Substitutions in a nanobody against a Paenibacillaceae receiver domain protein

The target is a cyclic-phosphate processing Receiver domain-containing protein from Paenibacillaceae.

Target sequence: MYLFMDDYRPCPPGFKLARDADECLLLLHENPISILSLDYDLGPGQPTGKDVAAAIAGKRLYPREIYLHSSSPEGRRAMYELLYANKPEGVTVHNGPIPEERMREIRKGSER

Starting nanobody binder, numbered sequentially along the chain: EVQLVESGGGLVQAGGSLRLSCVASGITISGLILAWYRQPPGNERDWVATIILFFILYADSVKGRFTVSRDNAKNTLYLQMNSLEPEDTATYYCWDKTNKIWGQGTLVTVSS

All structures and binding effects described here are computed, not measured.

1. The first mutant carries L53->I in the binder's CDR2, where leucine rests against L26 and H29 on a target helix. Think of it as a neutral substitution for predicted binding. Isoleucine keeps both contacts, as suits a similar hydrophobic side chain, although the backbone hydrogen bond from binder F54 to target K59 is lost. The starting design is retained.

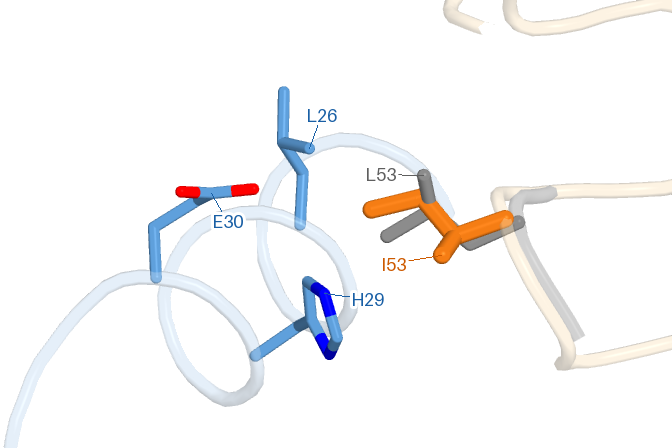
L53->I near target L26, H29 and E30, with the old side chain in gray, the new one in orange and target residues in blue. Throughout, dashed lines are the polar contacts of just the one model drawn; the discussion ignores those that don't recur across predictions.

2. L53->Q puts a polar amide in place of the same leucine beside target L26 and H29. Predicted affinity, with the starting design as reference, is about maintained. Glutamine touches L26 but not H29, suggesting that this position does not depend on a close hydrophobic fit. The substitution is not kept.

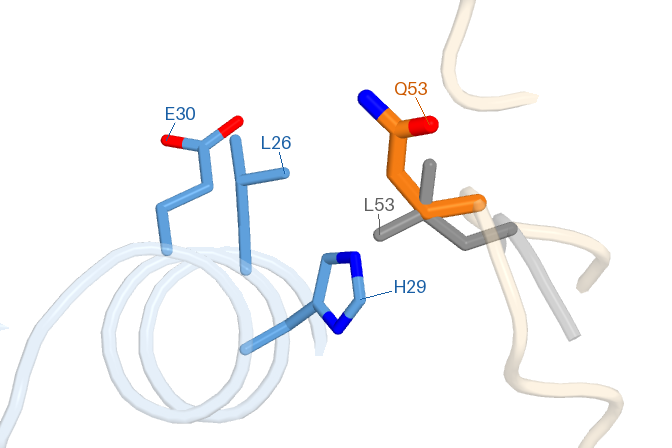
L53->Q beside target L26, H29 and E30.

3. L57->F enlarges a CDR2 residue that lies against target L25, in a helix, and P47, in a loop. Judged against the starting design, it confers diminished predicted binding. The mutant cannot be placed reliably on the target, so crowding by the ring is only a possible explanation. Leucine stays.

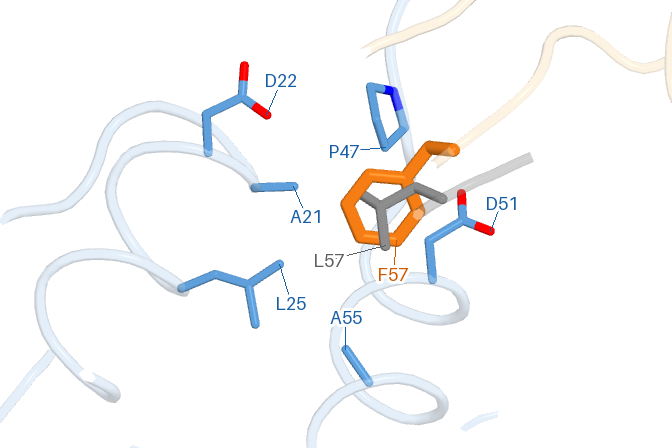
L57->F among target L25, P47, D51 and A55.

4. T50->R replaces a CDR2 threonine that only grazes target D22. Think of it as a large upgrade to predicted binding. Arginine forms a salt bridge with D22 and lies against target P47. Its length and positive charge probably turn a marginal contact into a strong pairing with the acid. This mutant becomes the best design so far.

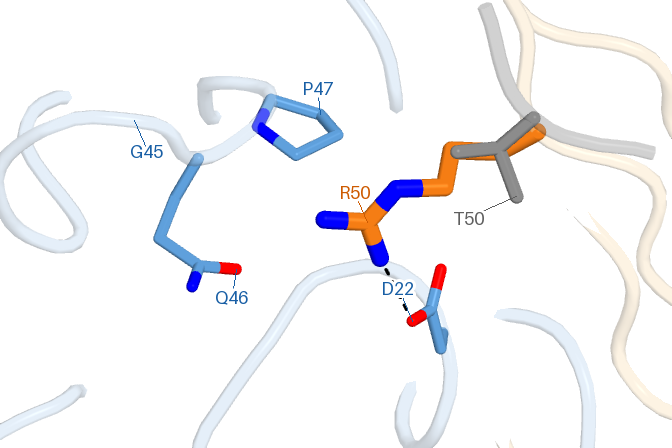
T50->R with target D22, G45, Q46 and P47.

5. I52->L/F55->P/K97->G alters both CDR2 and CDR3. Binder I52 contacts target D22, L25 and L26, F55 contacts target L25, A55, K59 and L61, and K97 forms salt bridges with target D20 and D22. Predicted affinity falls sharply from that of the best design so far, and no dependable bound structure emerges. Losing the ring, constraining the backbone with proline or removing the charge could each contribute, but the effects cannot be separated. None of the substitutions is kept.

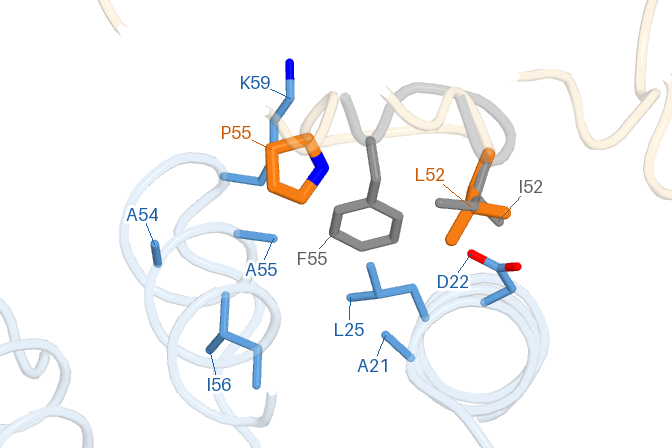
F55->P and I52->L, overlaid on the earlier design's pose, near target D22, L25, A55 and K59.

6. F55->H changes the binder ring that sits among target L25, A55, K59 and L61. Judged against the best design so far, it weakens predicted binding. Histidine loses A55 while keeping the other contacts, and binder W47 newly touches target G45. A smaller, more polar ring probably serves this largely nonpolar patch less well, and it is not adopted.

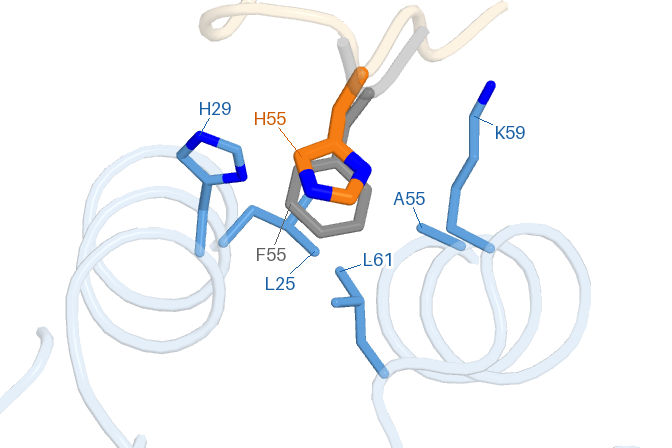
F55->H among target L25, H29, A55, K59 and L61.

7. F55->R brings a positive charge to the phenylalanine's place against target L25, A55, K59 and L61. Think of it as a large downgrade to predicted binding. The mutant's placement is uncertain, but a charged group plausibly fits poorly among nonpolar side chains and beside the like charge of K59. Phenylalanine stays.

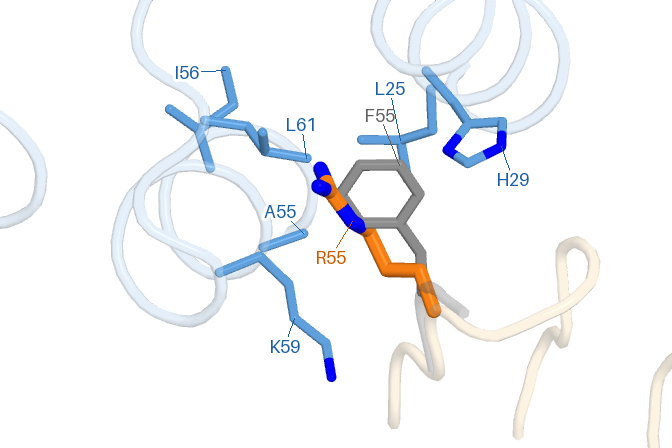
F55->R, overlaid on the earlier design's pose, near target L25, A55, K59 and L61.

8. L57->Y replaces the binder leucine that now touches target L25, P47 and D51. Predicted affinity, with the best design so far as reference, decreases greatly. Tyrosine keeps those contacts and hydrogen bonds to target D22, with which binder R50 also gains contact. The contacts do not explain the loss, although, as in mutant 3, an aromatic ring may be too bulky here. The substitution is discarded.

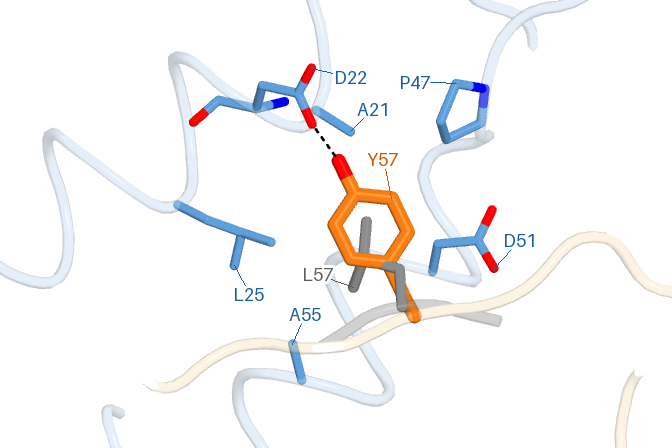
L57->Y with target D22, L25, P47 and D51.

9. F55->K exchanges the binder ring against target L25, A55, K59 and L61 for a flexible, charged chain. Judged against the best design so far, it confers much weaker predicted binding. No reliable complex is obtained. As with arginine, lost nonpolar surface and a positive charge near K59 are the likely causes, and the mutant is set aside.

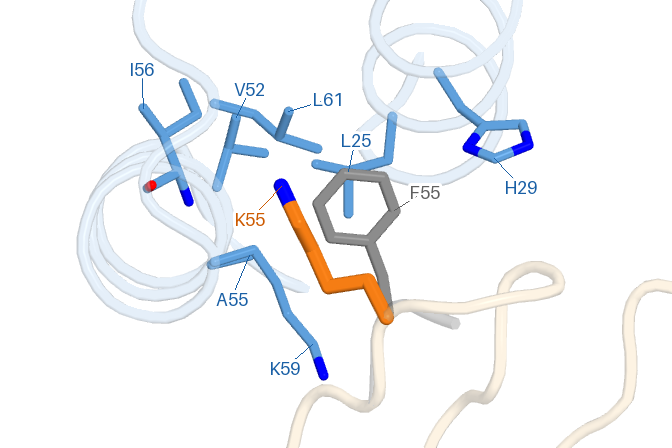
F55->K, overlaid on the earlier design's pose, near target L25, A55, K59 and L61.

10. I52->R replaces the CDR2 isoleucine lying on target D22, L25 and L26. Think of it as a major downgrade to predicted binding. The binder adopts a different pose, in which arginine touches D22 and forms a salt bridge with target D20 but leaves both leucines. The new charge pair apparently cannot make up for the original hydrophobic fit, so isoleucine stays.

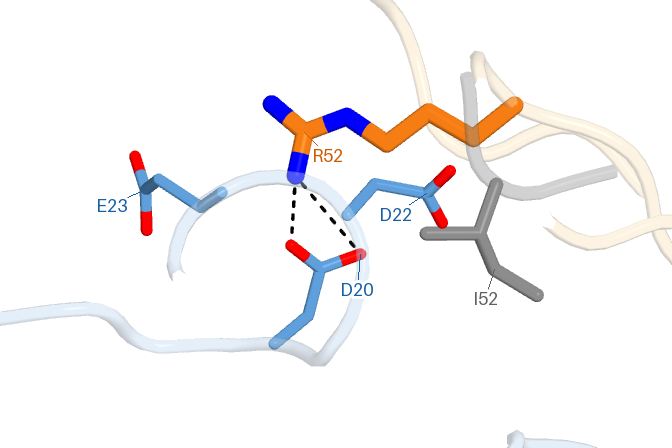
I52->R near target D20, D22 and E23, with the old binder overlaid on the new pose.

11. L57->F is now made with R50 present, in a binder whose leucine touches target L25, P47 and D51. Predicted affinity drops steeply relative to the best design so far. Phenylalanine retains these contacts and reaches target A55, while binder W47 trades target D51 for G45 and binder D60 is no longer close to the like charge of D51. The ring may be displacing its neighbours, so extra contact need not mean a better fit. Leucine is retained.

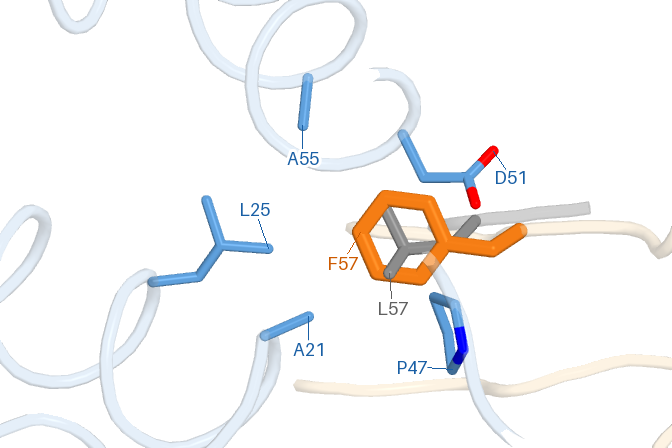
L57->F among target A21, L25, P47, D51 and A55.

12. T98->N changes a CDR3 residue with no consistent target contact. Judged against the best design so far, it confers improved predicted binding. Asparagine also makes no lasting contact, but the binder framework engages a target loop more closely: Y37 hydrogen bonds to the G45 backbone, and W47 touches G45 and hydrogen bonds to the Q46 backbone. Meanwhile binder I52 loses target L25, and L57 loses target D51. The benefit is presumably indirect, perhaps through the shape of CDR3. This mutant, carrying T50->R/T98->N, becomes the best design so far.

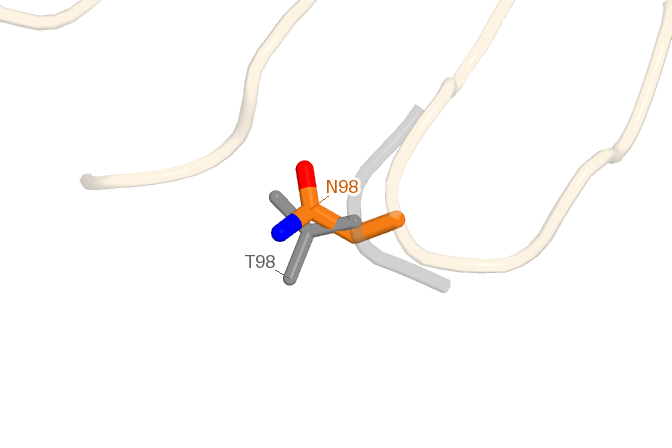
T98->N, with no target residue close enough to be drawn.

13. K97->R replaces the CDR3 lysine that forms salt bridges with target D20 and D22. Think of it as neutral for predicted binding. Arginine keeps both and adds one with target E23, while binder I52 regains target L25 and L57 regains target D51. However, the framework contacts with target G45 and Q46 disappear, and the gains and losses may cancel. The best design so far is unchanged.

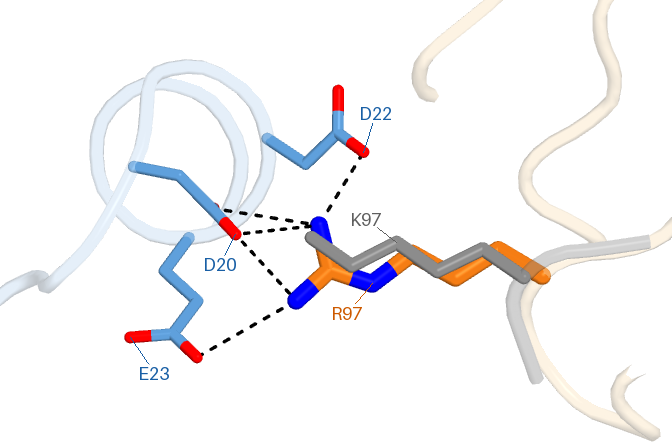
K97->R facing target D20, D22 and E23.

14. L57->N places a polar side chain of similar size where the binder's leucine meets target L25 and P47. Predicted affinity, with the best design so far as reference, decreases markedly, and the binding mode is unresolved. Together with the aromatic mutants, this suggests that the site needs both nonpolar character and a leucine-like shape. Asparagine is not kept.

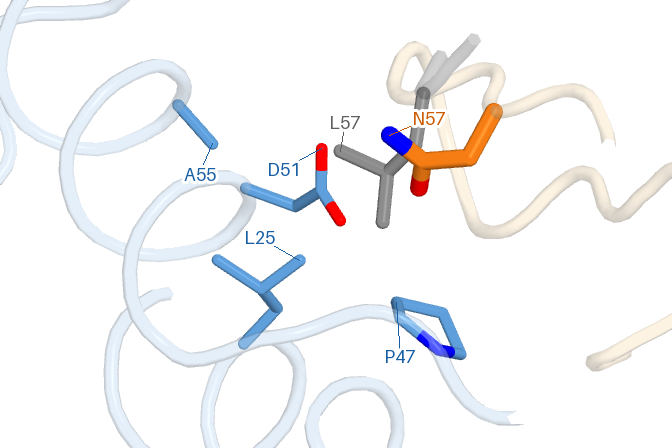
L57->N near target L25, P47, D51 and A55.

15. F55->Y/Y58->I/K97->R changes the binder ring against target L25, A55, K59 and L61, a CDR2 tyrosine that just brushes target D51, and the lysine paired with target D20 and D22. Judged against the best design so far, it confers essentially no change in predicted binding. Y55 loses L61, I58 remains peripheral and R97 adds a salt bridge with target E23. Other contacts shift as in mutant 13. The neutral total could conceal opposing effects, and the set is not carried forward.

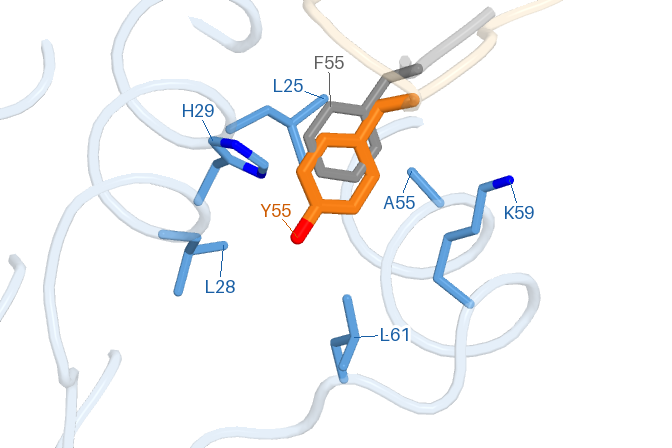
F55->Y among target L25, H29, A55, K59 and L61.

16. R50->K/I52->S/L57->P is confined to CDR2. Binder R50 pairs with target D22 and touches P47, I52 contacts target D22 and L26, and L57 contacts target L25 and P47. Think of the set as a large downgrade to predicted binding. No trustworthy structure results. Lysine preserves the charge, whereas serine and proline give up hydrophobic bulk, but no single substitution can be blamed. All are discarded.

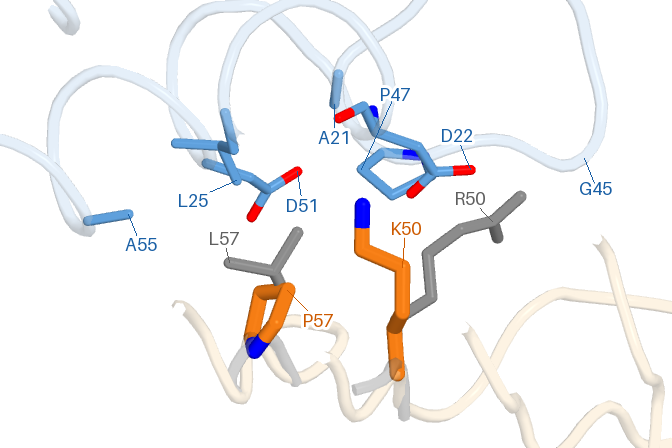
R50->K and L57->P, overlaid on the earlier design's pose, near target D22, L25, P47 and D51.

17. F55->Y alone adds a hydroxyl to the binder ring that contacts target L25, A55, K59 and L61. Predicted affinity decreases relative to the best design so far. Tyrosine keeps all these contacts and binder R50 gains a hydrogen bond to target Q46, so the contacts do not account for the decline. The patch may disfavor even one polar group, a cost that the other substitutions in mutant 15 could have offset. Phenylalanine stays.

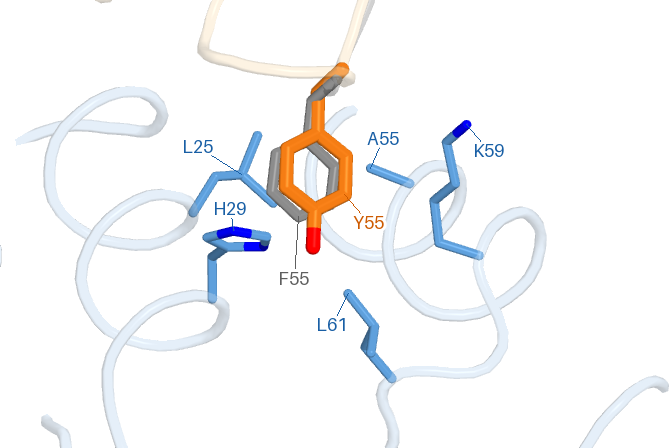
F55->Y with target L25, H29, A55, K59 and L61.

18. F55->K is now made with N98 present, again replacing the binder ring against target L25, A55, K59 and L61. Judged against the best design so far, it confers greatly diminished predicted binding. The mutant again has no well-defined position on the target, consistent with a patch that tolerates positive charge poorly. It is not kept.

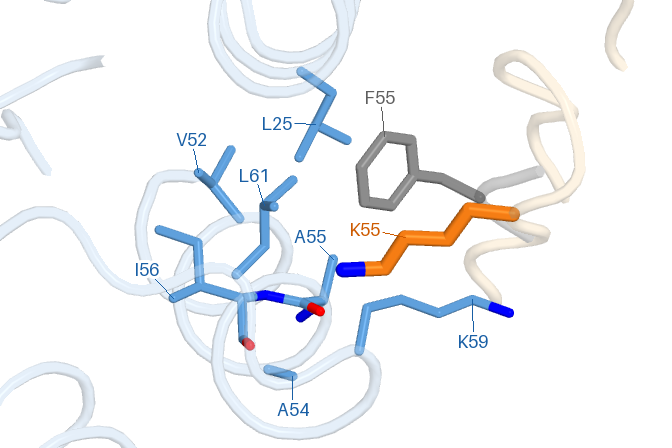
F55->K, overlaid on the earlier design's pose, near target L25, A55, K59 and L61.

19. L53->V/Y58->I/K97->R changes the binder leucine on target L26 and H29, the tyrosine skirting target D51, and the lysine paired with target D20 and D22. Think of the set as an upgrade to predicted binding. V53 retains only H29, I58 stays marginal and R97 adds a salt bridge with target E23. Binder F54 newly touches target L61, and other contacts shift as in mutant 13. Because K97->R alone is neutral, the gain probably involves one of the other substitutions or the combination, but none can be credited individually. All are carried forward.

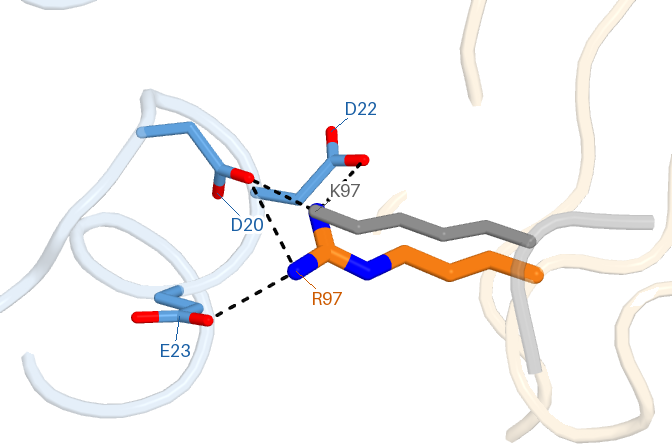
K97->R beside target D20, D22 and E23.

Mutant 19 is the best design overall. It carries T50->R/L53->V/Y58->I/K97->R/T98->N, has a confidently modelled interface and is predicted to bind far better than the starting design.

Final sequence: EVQLVESGGGLVQAGGSLRLSCVASGITISGLILAWYRQPPGNERDWVARIIVFFILIADSVKGRFTVSRDNAKNTLYLQMNSLEPEDTATYYCWDRNNKIWGQGTLVTVSS

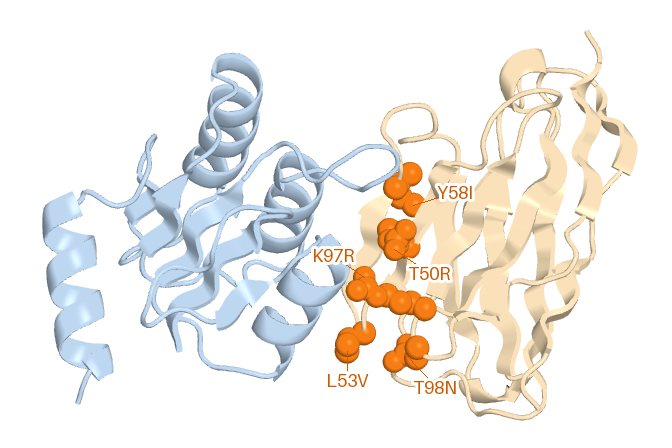
The whole final complex, with the target in pale blue, the binder in pale orange and side chains that differ from the start as orange spheres.

The predictions favor a binder that offers positive charge to the target's acidic D20, D22 and E23, and hydrophobic side chains to the neighbouring surface around L25. Arginine at binder position 50, reaching target D22, gives the largest predicted gain, while position 97 accepts lysine or arginine. The hydrophobic contact is best served by binder I52 on target L25 and L26, F55 among target L25, A55, K59 and L61, and L57 between target L25 and P47. Binder position 53 is more permissive, and asparagine is favored at 98, apparently indirectly. The substitutions to avoid are polar or positively charged residues at binder position 55, aromatic residues or asparagine at 57, and arginine at 52, even where they add a hydrogen bond or salt bridge.